# Mutating a nanobody against a HIT domain-containing protein

Target, a HIT domain-containing protein: MECVFCKIAAGEIPCHKVFEDDGFLAFLDITPRNPGHVLVIPKKHYRWVWDVPDIGAYFTAVGKIANALRRAMGTEWVVSAVFGEEVVHAHVWLVPRFSGDGHGGSLDPGNVKKISADEMKEIAEKIRERL

Starting nanobody: EVQLVESGGGLVQAGGSLRLFCAASGFIFSGHNMAWLRQAPGKRREWVALIAITDLAIYADSVKDRFTISRDNAKNTVSLQMNSLKPEDTAIYFCARINKNMLDLWGQGTQVTVSS

Predicted starting complex, target first:
């Protein structure tokens, strides 16, 4: 079995990149739950977020990206989630929230939005410009 | 039986076109992201294109603007339209299923040979 997130981190599968440093990569989820849905991952394969050795650096990157999202997407409301049961590479979700976005008071992981390839490119650029 | 079966490969001259097909059976096709990968002789397997359950597609830089991945959930198929083929595109092409974030199923492959 081959991990898709490892391949993305290695540059073997392209992504809509929004952030990269030596330890971490962030890119747009291709099944986004709202415009600007970002995945923040360690570049090395860790099973759980809590296995990442420099957890402080990880969540410093998460915070920087979350604030870029707020500016780029025009909302102060960004939901974060740490899942991990099904996807076996550590990842943090950052999902911008909007009035009437269909998620209710929390996040509905089944509520996937269709966003065009052109819009995905524009969103990634807007986020990068606001880092 | 859960399987992916590729077809549509063949010999084509440089500059030509081919369309590959991948037939899926034995699982809920509409619930999975799908990919095309390829392997040339003596080289490691590389991904070519990925298509999400939403039809959003992502391509390797080497095939961008020449190849188009699509899916037909009614027919349980993924296809790859390959235009402006180059000798460097010569490879065995594999259709693959992404289950969560893992490539956990692929077929036997179909040979594409591009002559100059």
């Amino acid at each position: 079995m081959e991990c898709v997130f490892c391949k993305i981190a290695a540059g073997e599968i392209p992504c809509h990149k929004v952030f990269e440093d030596d330890g971490f990569l962030a890119f747009l989820d291709i099944t986004p739950r709202n415009p600007g849905h970002v995945l923040v991952i360690p570049k090395k394969h860790y099973r759980w977020v809590w296995d990442v050795p420099d957890i402080g650096a990880y969540f410093t990157a998460v915070g920087k990206i979350a604030n870029a999202l707020r500016r780029a997407m025009g909302t102060e409301w960004v939901v974060s989630a740490v899942f991990g049961e099904e996807v076996v590479h550590a990842h943090v979700w950052l999902v911008p929230r909007f009035s009437g976005d269909g998620h209710g008071g929390s996040l509905d992981p089944g509520n996937v939005k269709k966003i065009s390839a052109d819009e995905m490119k524009e969103i990634a650029e807007k986020i990068r410009e606001r880092l | 039986e859960v399987q992916l079966v590729e077809s549509g490969g063949g010999l084509v001259q440089a500059g030509g076109s081919l369309r590959l097909f991948c037939a899926a059976s034995g699982f809920i096709f509409s619930g999975h992201n799908m990919a095309w990968l390829r392997q040339a002789p003596g080289k490691r397997r590389e991904w070519v294109a990925l298509i999400a359950i939403t039809d959003l597609a992502i391509y390797a830089d080497s095939v961008k603007d020449r190849f188009t991945i699509s899916r037909d959930n009614a027919k349980n198929t993924v296809s790859l339209q390959m235009n402006s083929l180059k000798p460097e595109d010569t490879a065995i092409y594999f259709c693959a299923r992404i289950n969560k974030n893992m490539l956990d199923l692929w077929g036997q492959g179909t040979q594409v040979t591009v002559s100059s």

The site spans the target's N-terminal residues M1–K7, its loop stretches E12–H16, I30–P32 and E86–V88, and parts of its V112–M120 segment. Numbering is sequential along each chain, and residues belong to the binder unless marked as the target's. All structures and binding effects here come from computation, not experiment.

## Step 1: A52G/K100H

A52 in CDR2 rests against target I30, and K100 in CDR3 against target E86 and V87. Is A52G/K100H expected to enhance or reduce affinity?

Result: Expected to enhance it, so this becomes the running best. G52 only grazes target I30, and H100 keeps lysine's partners. These contacts do not explain the gain.

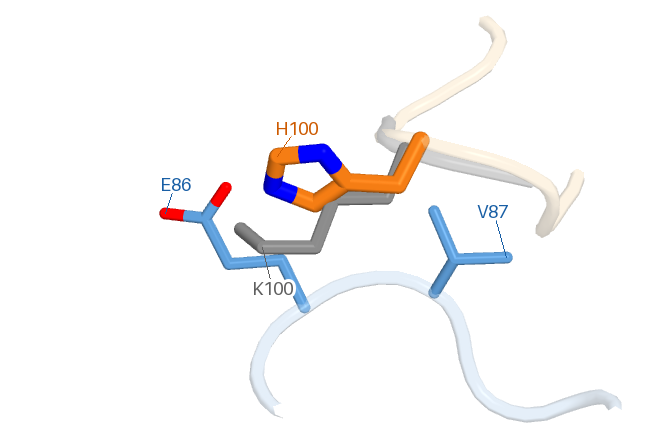
K100H beside target E86 and V87, with the old side chain gray, the new one orange and target residues blue. In every panel, a dashed line is a polar contact in that particular model; the discussion ignores those that don't recur across predictions.

## Step 2: H100K/M102E

H100 touches target E86 and V87; M102 lies against target M1, E2, C3 and V88. Should I expect H100K/M102E to leave binding intact, or change it?

Result: Change it, for the worse, as modelled. K100 retains only target E86, E102 only target M1, and N101 loses its hydrogen bond to target V88. A carboxylate may suit this partly nonpolar, partly acidic patch poorly.

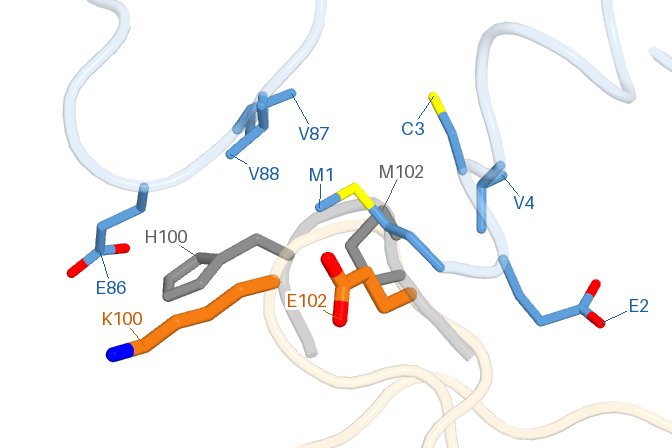
M102E and H100K near target M1–V4 and E86–V88.

## Step 3: I58Y/M102I

I58 meets target P14 and I30, while M102 covers the target's N-terminus. Does I58Y/M102I make the binder stick better?

Result: No, predicted binding worsens. Y58 trades target P14 for H16, and I102 loses target E2. Either new shape may fit less well.

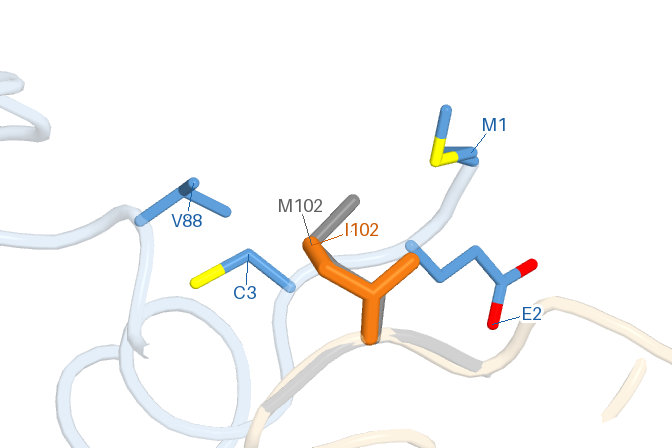
M102I with target M1, E2, C3 and V88.

## Step 4: L56I/H100K

L56 sits among target I30, A117 and M120; H100 touches target E86 and V87. Would L56I/H100K bind less well than the running best?

Result: Yes, it is predicted to bind far less well. I56 exchanges target A117 for P32, and K100 loses target V87. Branching nearer the backbone may hinder packing at 56, though that mutation is not tested alone.

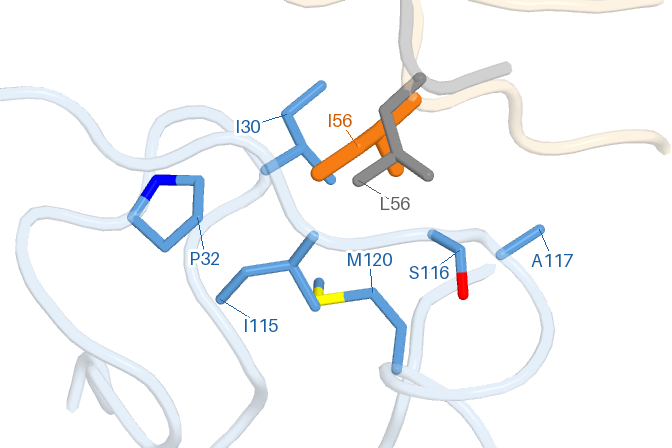
L56I among target I30, P32, A117 and M120.

## Step 5: I58F/N101Q

I58 contacts target P14 and I30. N101 touches target F5 and V87 and hydrogen-bonds to the target backbone at V4 and V88. Is I58F/N101Q a stronger binder?

Result: No, it is computed to be weaker. F58 adds target H16, while Q101 loses the bond to target V88. The bulky ring or the missing bond could be responsible.

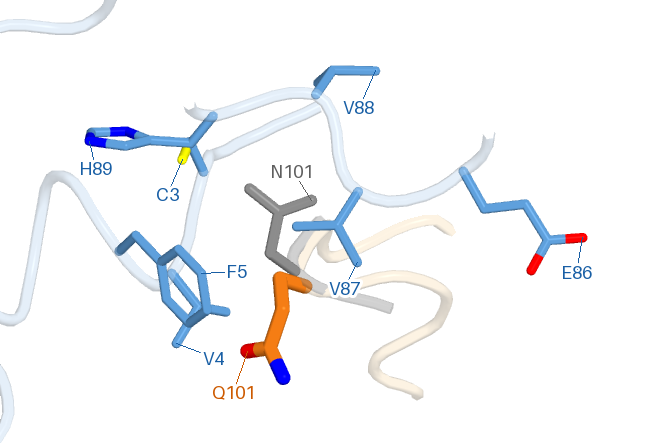
N101Q near target V4, F5, V87 and V88.

## Step 6: I58V/L103Y

I58 meets target P14 and I30; L103 touches target E2, and their backbones share a hydrogen bond. Is I58V/L103Y expected to enhance or reduce affinity?

Result: Expected to reduce it greatly. The binder cannot be placed reliably on the target, so there are no contacts to interpret.

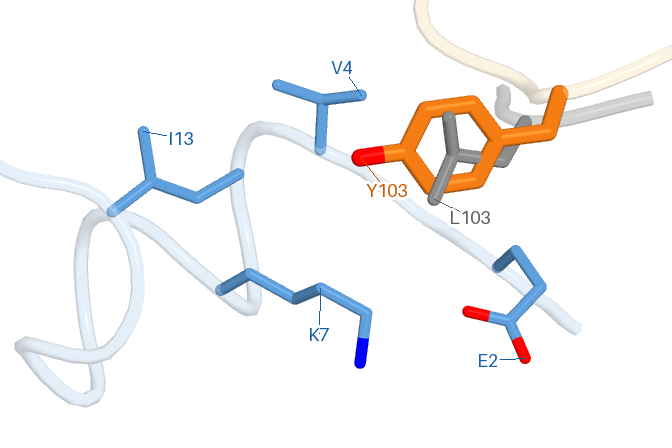
L103Y with target E2, V4, K7 and I13.

## Step 7: I58S/L103A

I58 lies against target P14 and I30, and L103 against target E2. Should I expect I58S/L103A to preserve binding, or change it?

Result: Expect a large change for the worse. S58 merely brushes target P14, A103 keeps only the backbone bond, and M102 loses target V88. The smaller side chains probably sacrifice nonpolar packing.

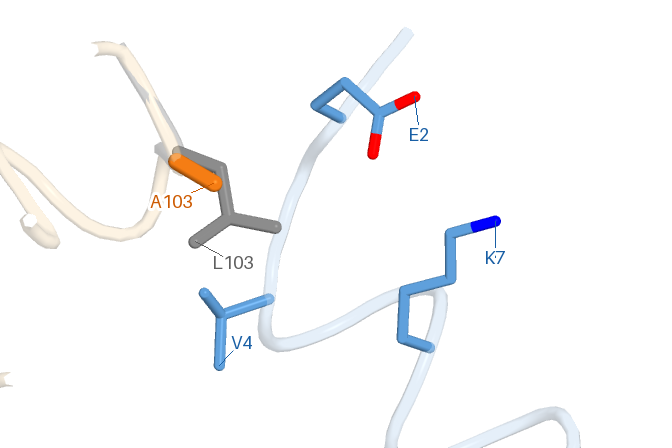
L103A beside target E2, V4 and K7.

## Step 8: Y59K/L103F

Y59 skims target P14, and L103 pairs with target E2. Does Y59K/L103F help the binder stick?

Result: No, modelled binding is much worse. K59 stays peripheral, while F103 adds target V4 and K7. H100 and N101 rearrange, gaining some contacts but losing target V87 and the bond to target V88, respectively. The ring may displace CDR3, or tyrosine may have a supporting role at 59.

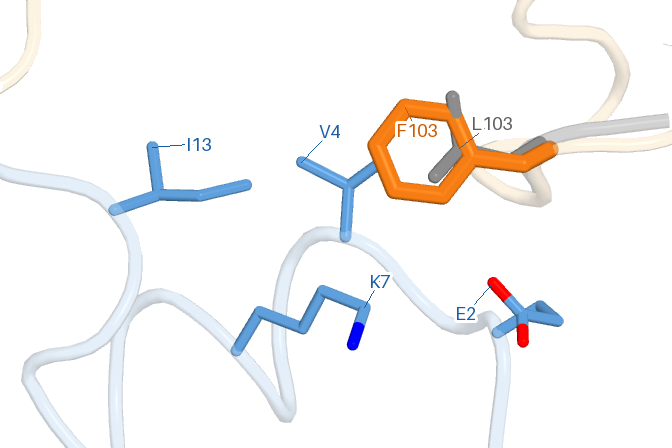
L103F with target E2, V4, K7 and I13.

## Step 9: I58L/N101Q

I58 touches target P14 and I30; N101 engages target V4, F5, V87 and V88. Would I58L/N101Q bind less well than the running best?

Result: No, it is predicted to bind better, and both mutations carry forward. L58 contacts target P14 and H16, and Q101 again lacks the bond to target V88. Only position 58 differs from step 5, so leucine is favored over phenylalanine, perhaps because it fits this loop more comfortably.

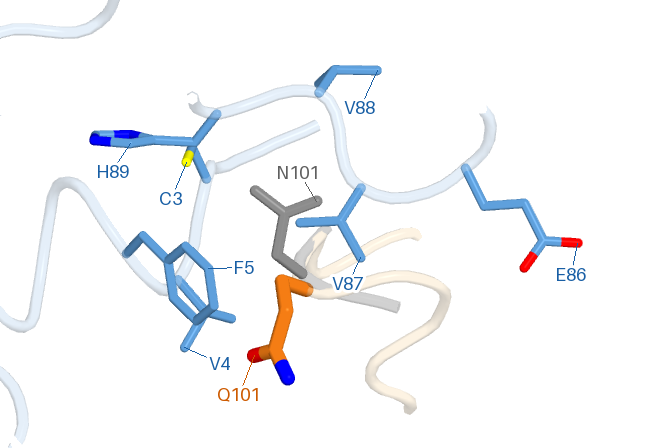
N101Q beside target V4, F5, V87 and V88.

## Step 10: N33T/H100K

N33 in CDR1 grazes target I30 and T31; H100 meets target E86 and V87. Is N33T/H100K a stronger binder?

Result: Yes, it is computed to be stronger and becomes the running best. T33 brushes target I30, and K100 retains target E86. L50 gains target I13 and P14, and L56 gains target P32, suggesting that CDR2 settles more snugly.

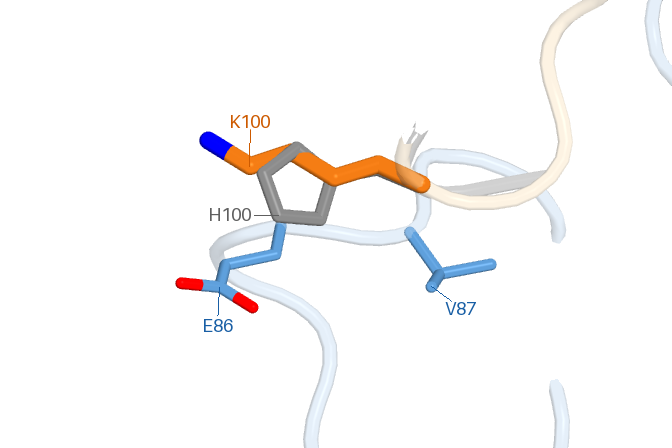
H100K beside target E86 and V87.

## Step 11: I53L/K100R

I53 rests on target T31, and K100 on target E86. Is I53L/K100R expected to enhance or reduce affinity?

Result: Expected to reduce it sharply. R100 keeps target E86, but L53 scarcely reaches target T31, and L50 loses target P14. Looser CDR2 packing is a plausible cause.

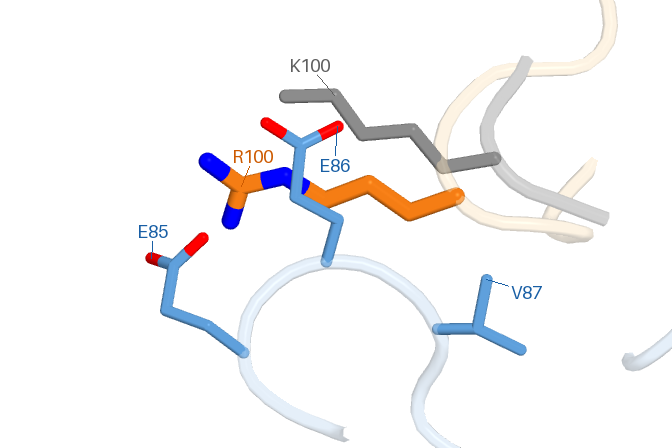
K100R near target E85, E86 and V87.

## Step 12: L50I/L103Q

L50 covers target I13 and P14; L103 bonds to the backbone of target E2. Should I expect L50I/L103Q to leave binding intact?

Result: No, expect it to become far worse. Q103 keeps the bond, but I50 loses target P14 and L58 loses target C15. Thinner packing on that loop may contribute, as may glutamine's polarity.

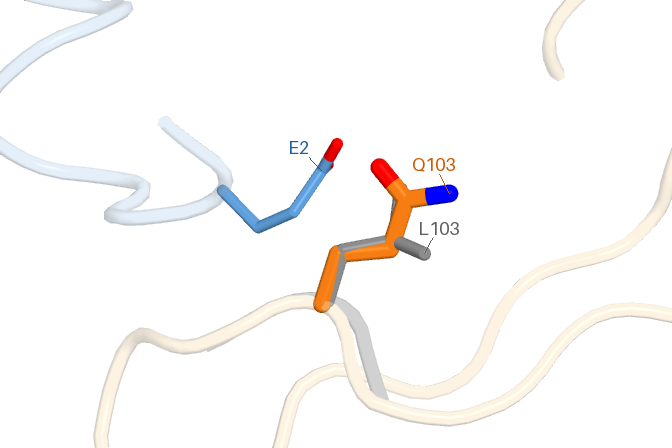
L103Q beside target E2.

## Step 13: I53V/M102Y

I53 contacts target T31, and M102 target M1–C3. Does I53V/M102Y make the binder stick better?

Result: No, predicted binding falls steeply. V53 nearly loses target T31. Y102 and Q101 gain target V88, but Q101 leaves target F5 and L56 leaves target A117. Valine may be too short, or tyrosine too bulky.

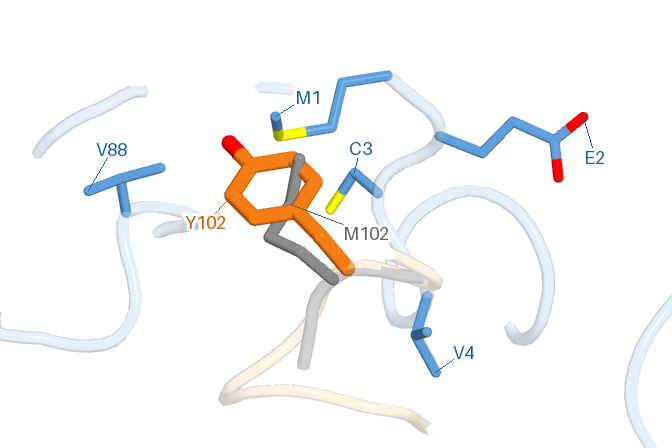
M102Y with target M1–V4 and V88.

## Step 14: Y59N/I98A

Y59 brushes target P14, while I98 sits against target V4. Would Y59N/I98A bind less well than the running best?

Result: Yes, far less well, as modelled. N59 remains marginal, A98 has no lasting contact, and framework R45 loses its salt bridge to target E2. Uncovering the nonpolar target V4 probably contributes.

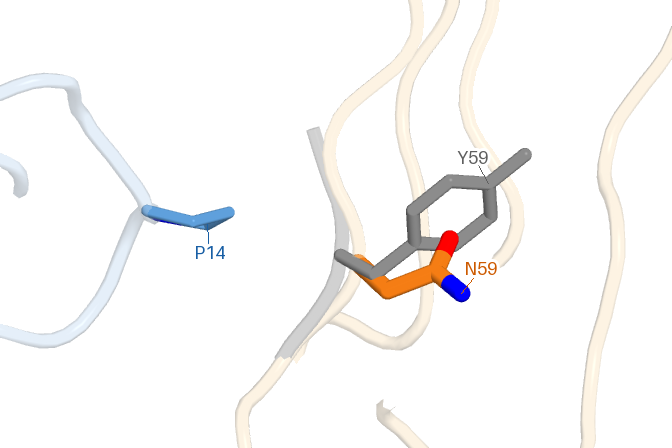
Y59N near target P14.

## Step 15: Y59R/Q101R

Y59 skims target P14; Q101 bonds to target V4 and touches target F5 and V87. Is Y59R/Q101R a stronger binder?

Result: No, it is predicted to be much weaker. R59 stays peripheral. R101 keeps glutamine's contacts and forms a salt bridge with target D29, but approaches the positive target R33. Repulsion, or the loss of Y59, may outweigh the bridge.

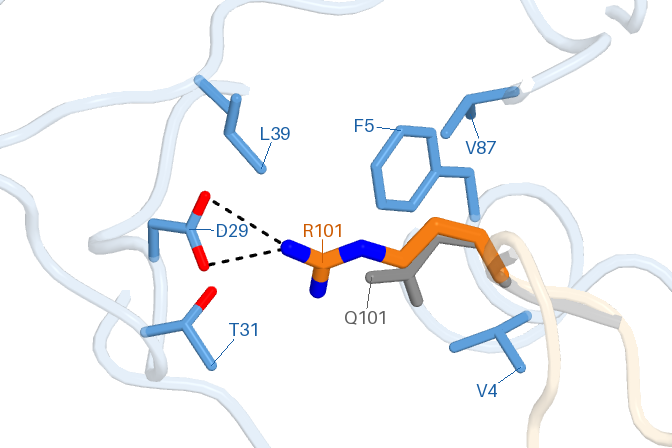
Q101R among target V4, F5, D29 and V87.

## Step 16: L58Q/L103M

L58 now spans target P14–H16 and I30; L103 bonds to target E2. Is L58Q/L103M expected to enhance or reduce affinity?

Result: Expected to reduce it greatly. M103 adds packing against target E2. Q58 hydrogen-bonds to target H16 but gives up target P14 and C15, and the bond probably cannot repay that loss.

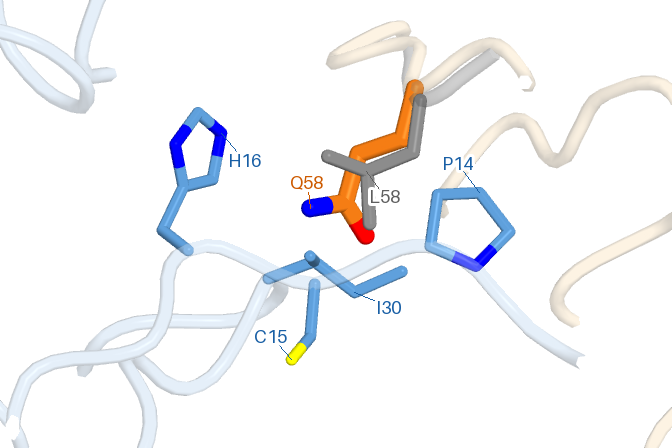
L58Q with target P14, C15, H16 and I30.

## Step 17: L50I/L56D

L50 meets target I13 and P14; L56 nestles among target I30, P32, S116, A117 and M120. Should I expect L50I/L56D to preserve binding, or change it?

Result: Expect it to change, much for the worse. I50 makes only glancing contacts, and D56 swaps all of leucine's packing for a hydrogen bond to target H16. A charge is probably costly in this largely nonpolar patch.

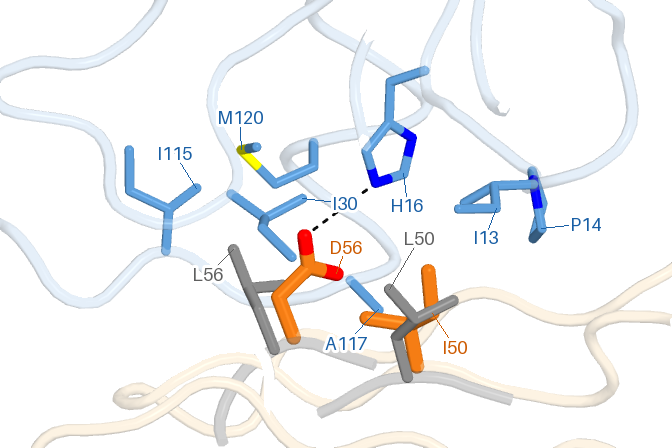
L56D and L50I near target I13, P14, H16, I30, A117 and M120.

## The overall best: N33T/A52G/I58L/N101Q

The best design comes from step 10, with lysine restored at 100, and is predicted to bind far better than the start.

Final sequence: EVQLVESGGGLVQAGGSLRLFCAASGFIFSGHTMAWLRQAPGKRREWVALIGITDLALYADSVKDRFTISRDNAKNTVSLQMNSLKPEDTAIYFCARINKQMLDLWGQGTQVTVSS

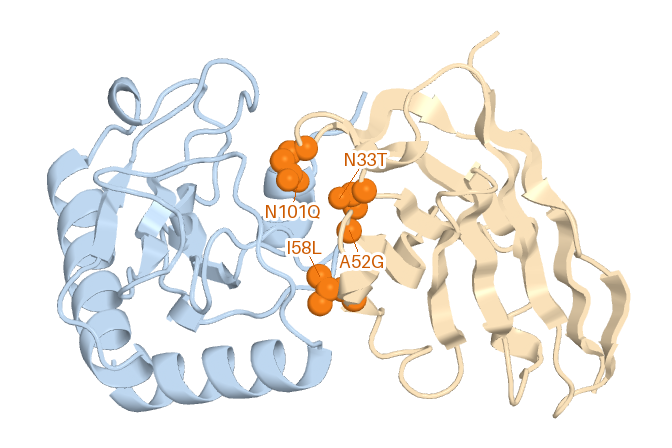
The final complex, with the target pale blue, the binder pale orange and side chains that differ from the start as orange spheres.

## What does this target want from a binder?

The predictions favor aliphatic side chains in CDR2: L50 on target I13 and P14, I53 on target T31, L56 between target I30 and M120, and L58 along target P14–H16. Shape appears to matter, since even conservative swaps at 50, 53 and 56 occur in variants predicted to be much weaker.

In CDR3, they favor nonpolar I98 and flexible M102 against the target's N-terminal stretch, with neutral Q101 and L103 making backbone bonds to target V4 and E2. Position 100 accommodates lysine or histidine beside target E86, and framework R45 supplies a positive partner for target E2.

They argue against polar replacements at 56 and 58, aromatic rings at 58, 102 and 103, charges at 101 and 102, and replacing Y59 or L103. Because the mutations come in pairs, most of these preferences are inferences. Here, an added hydrogen bond or salt bridge is no guarantee of better predicted binding.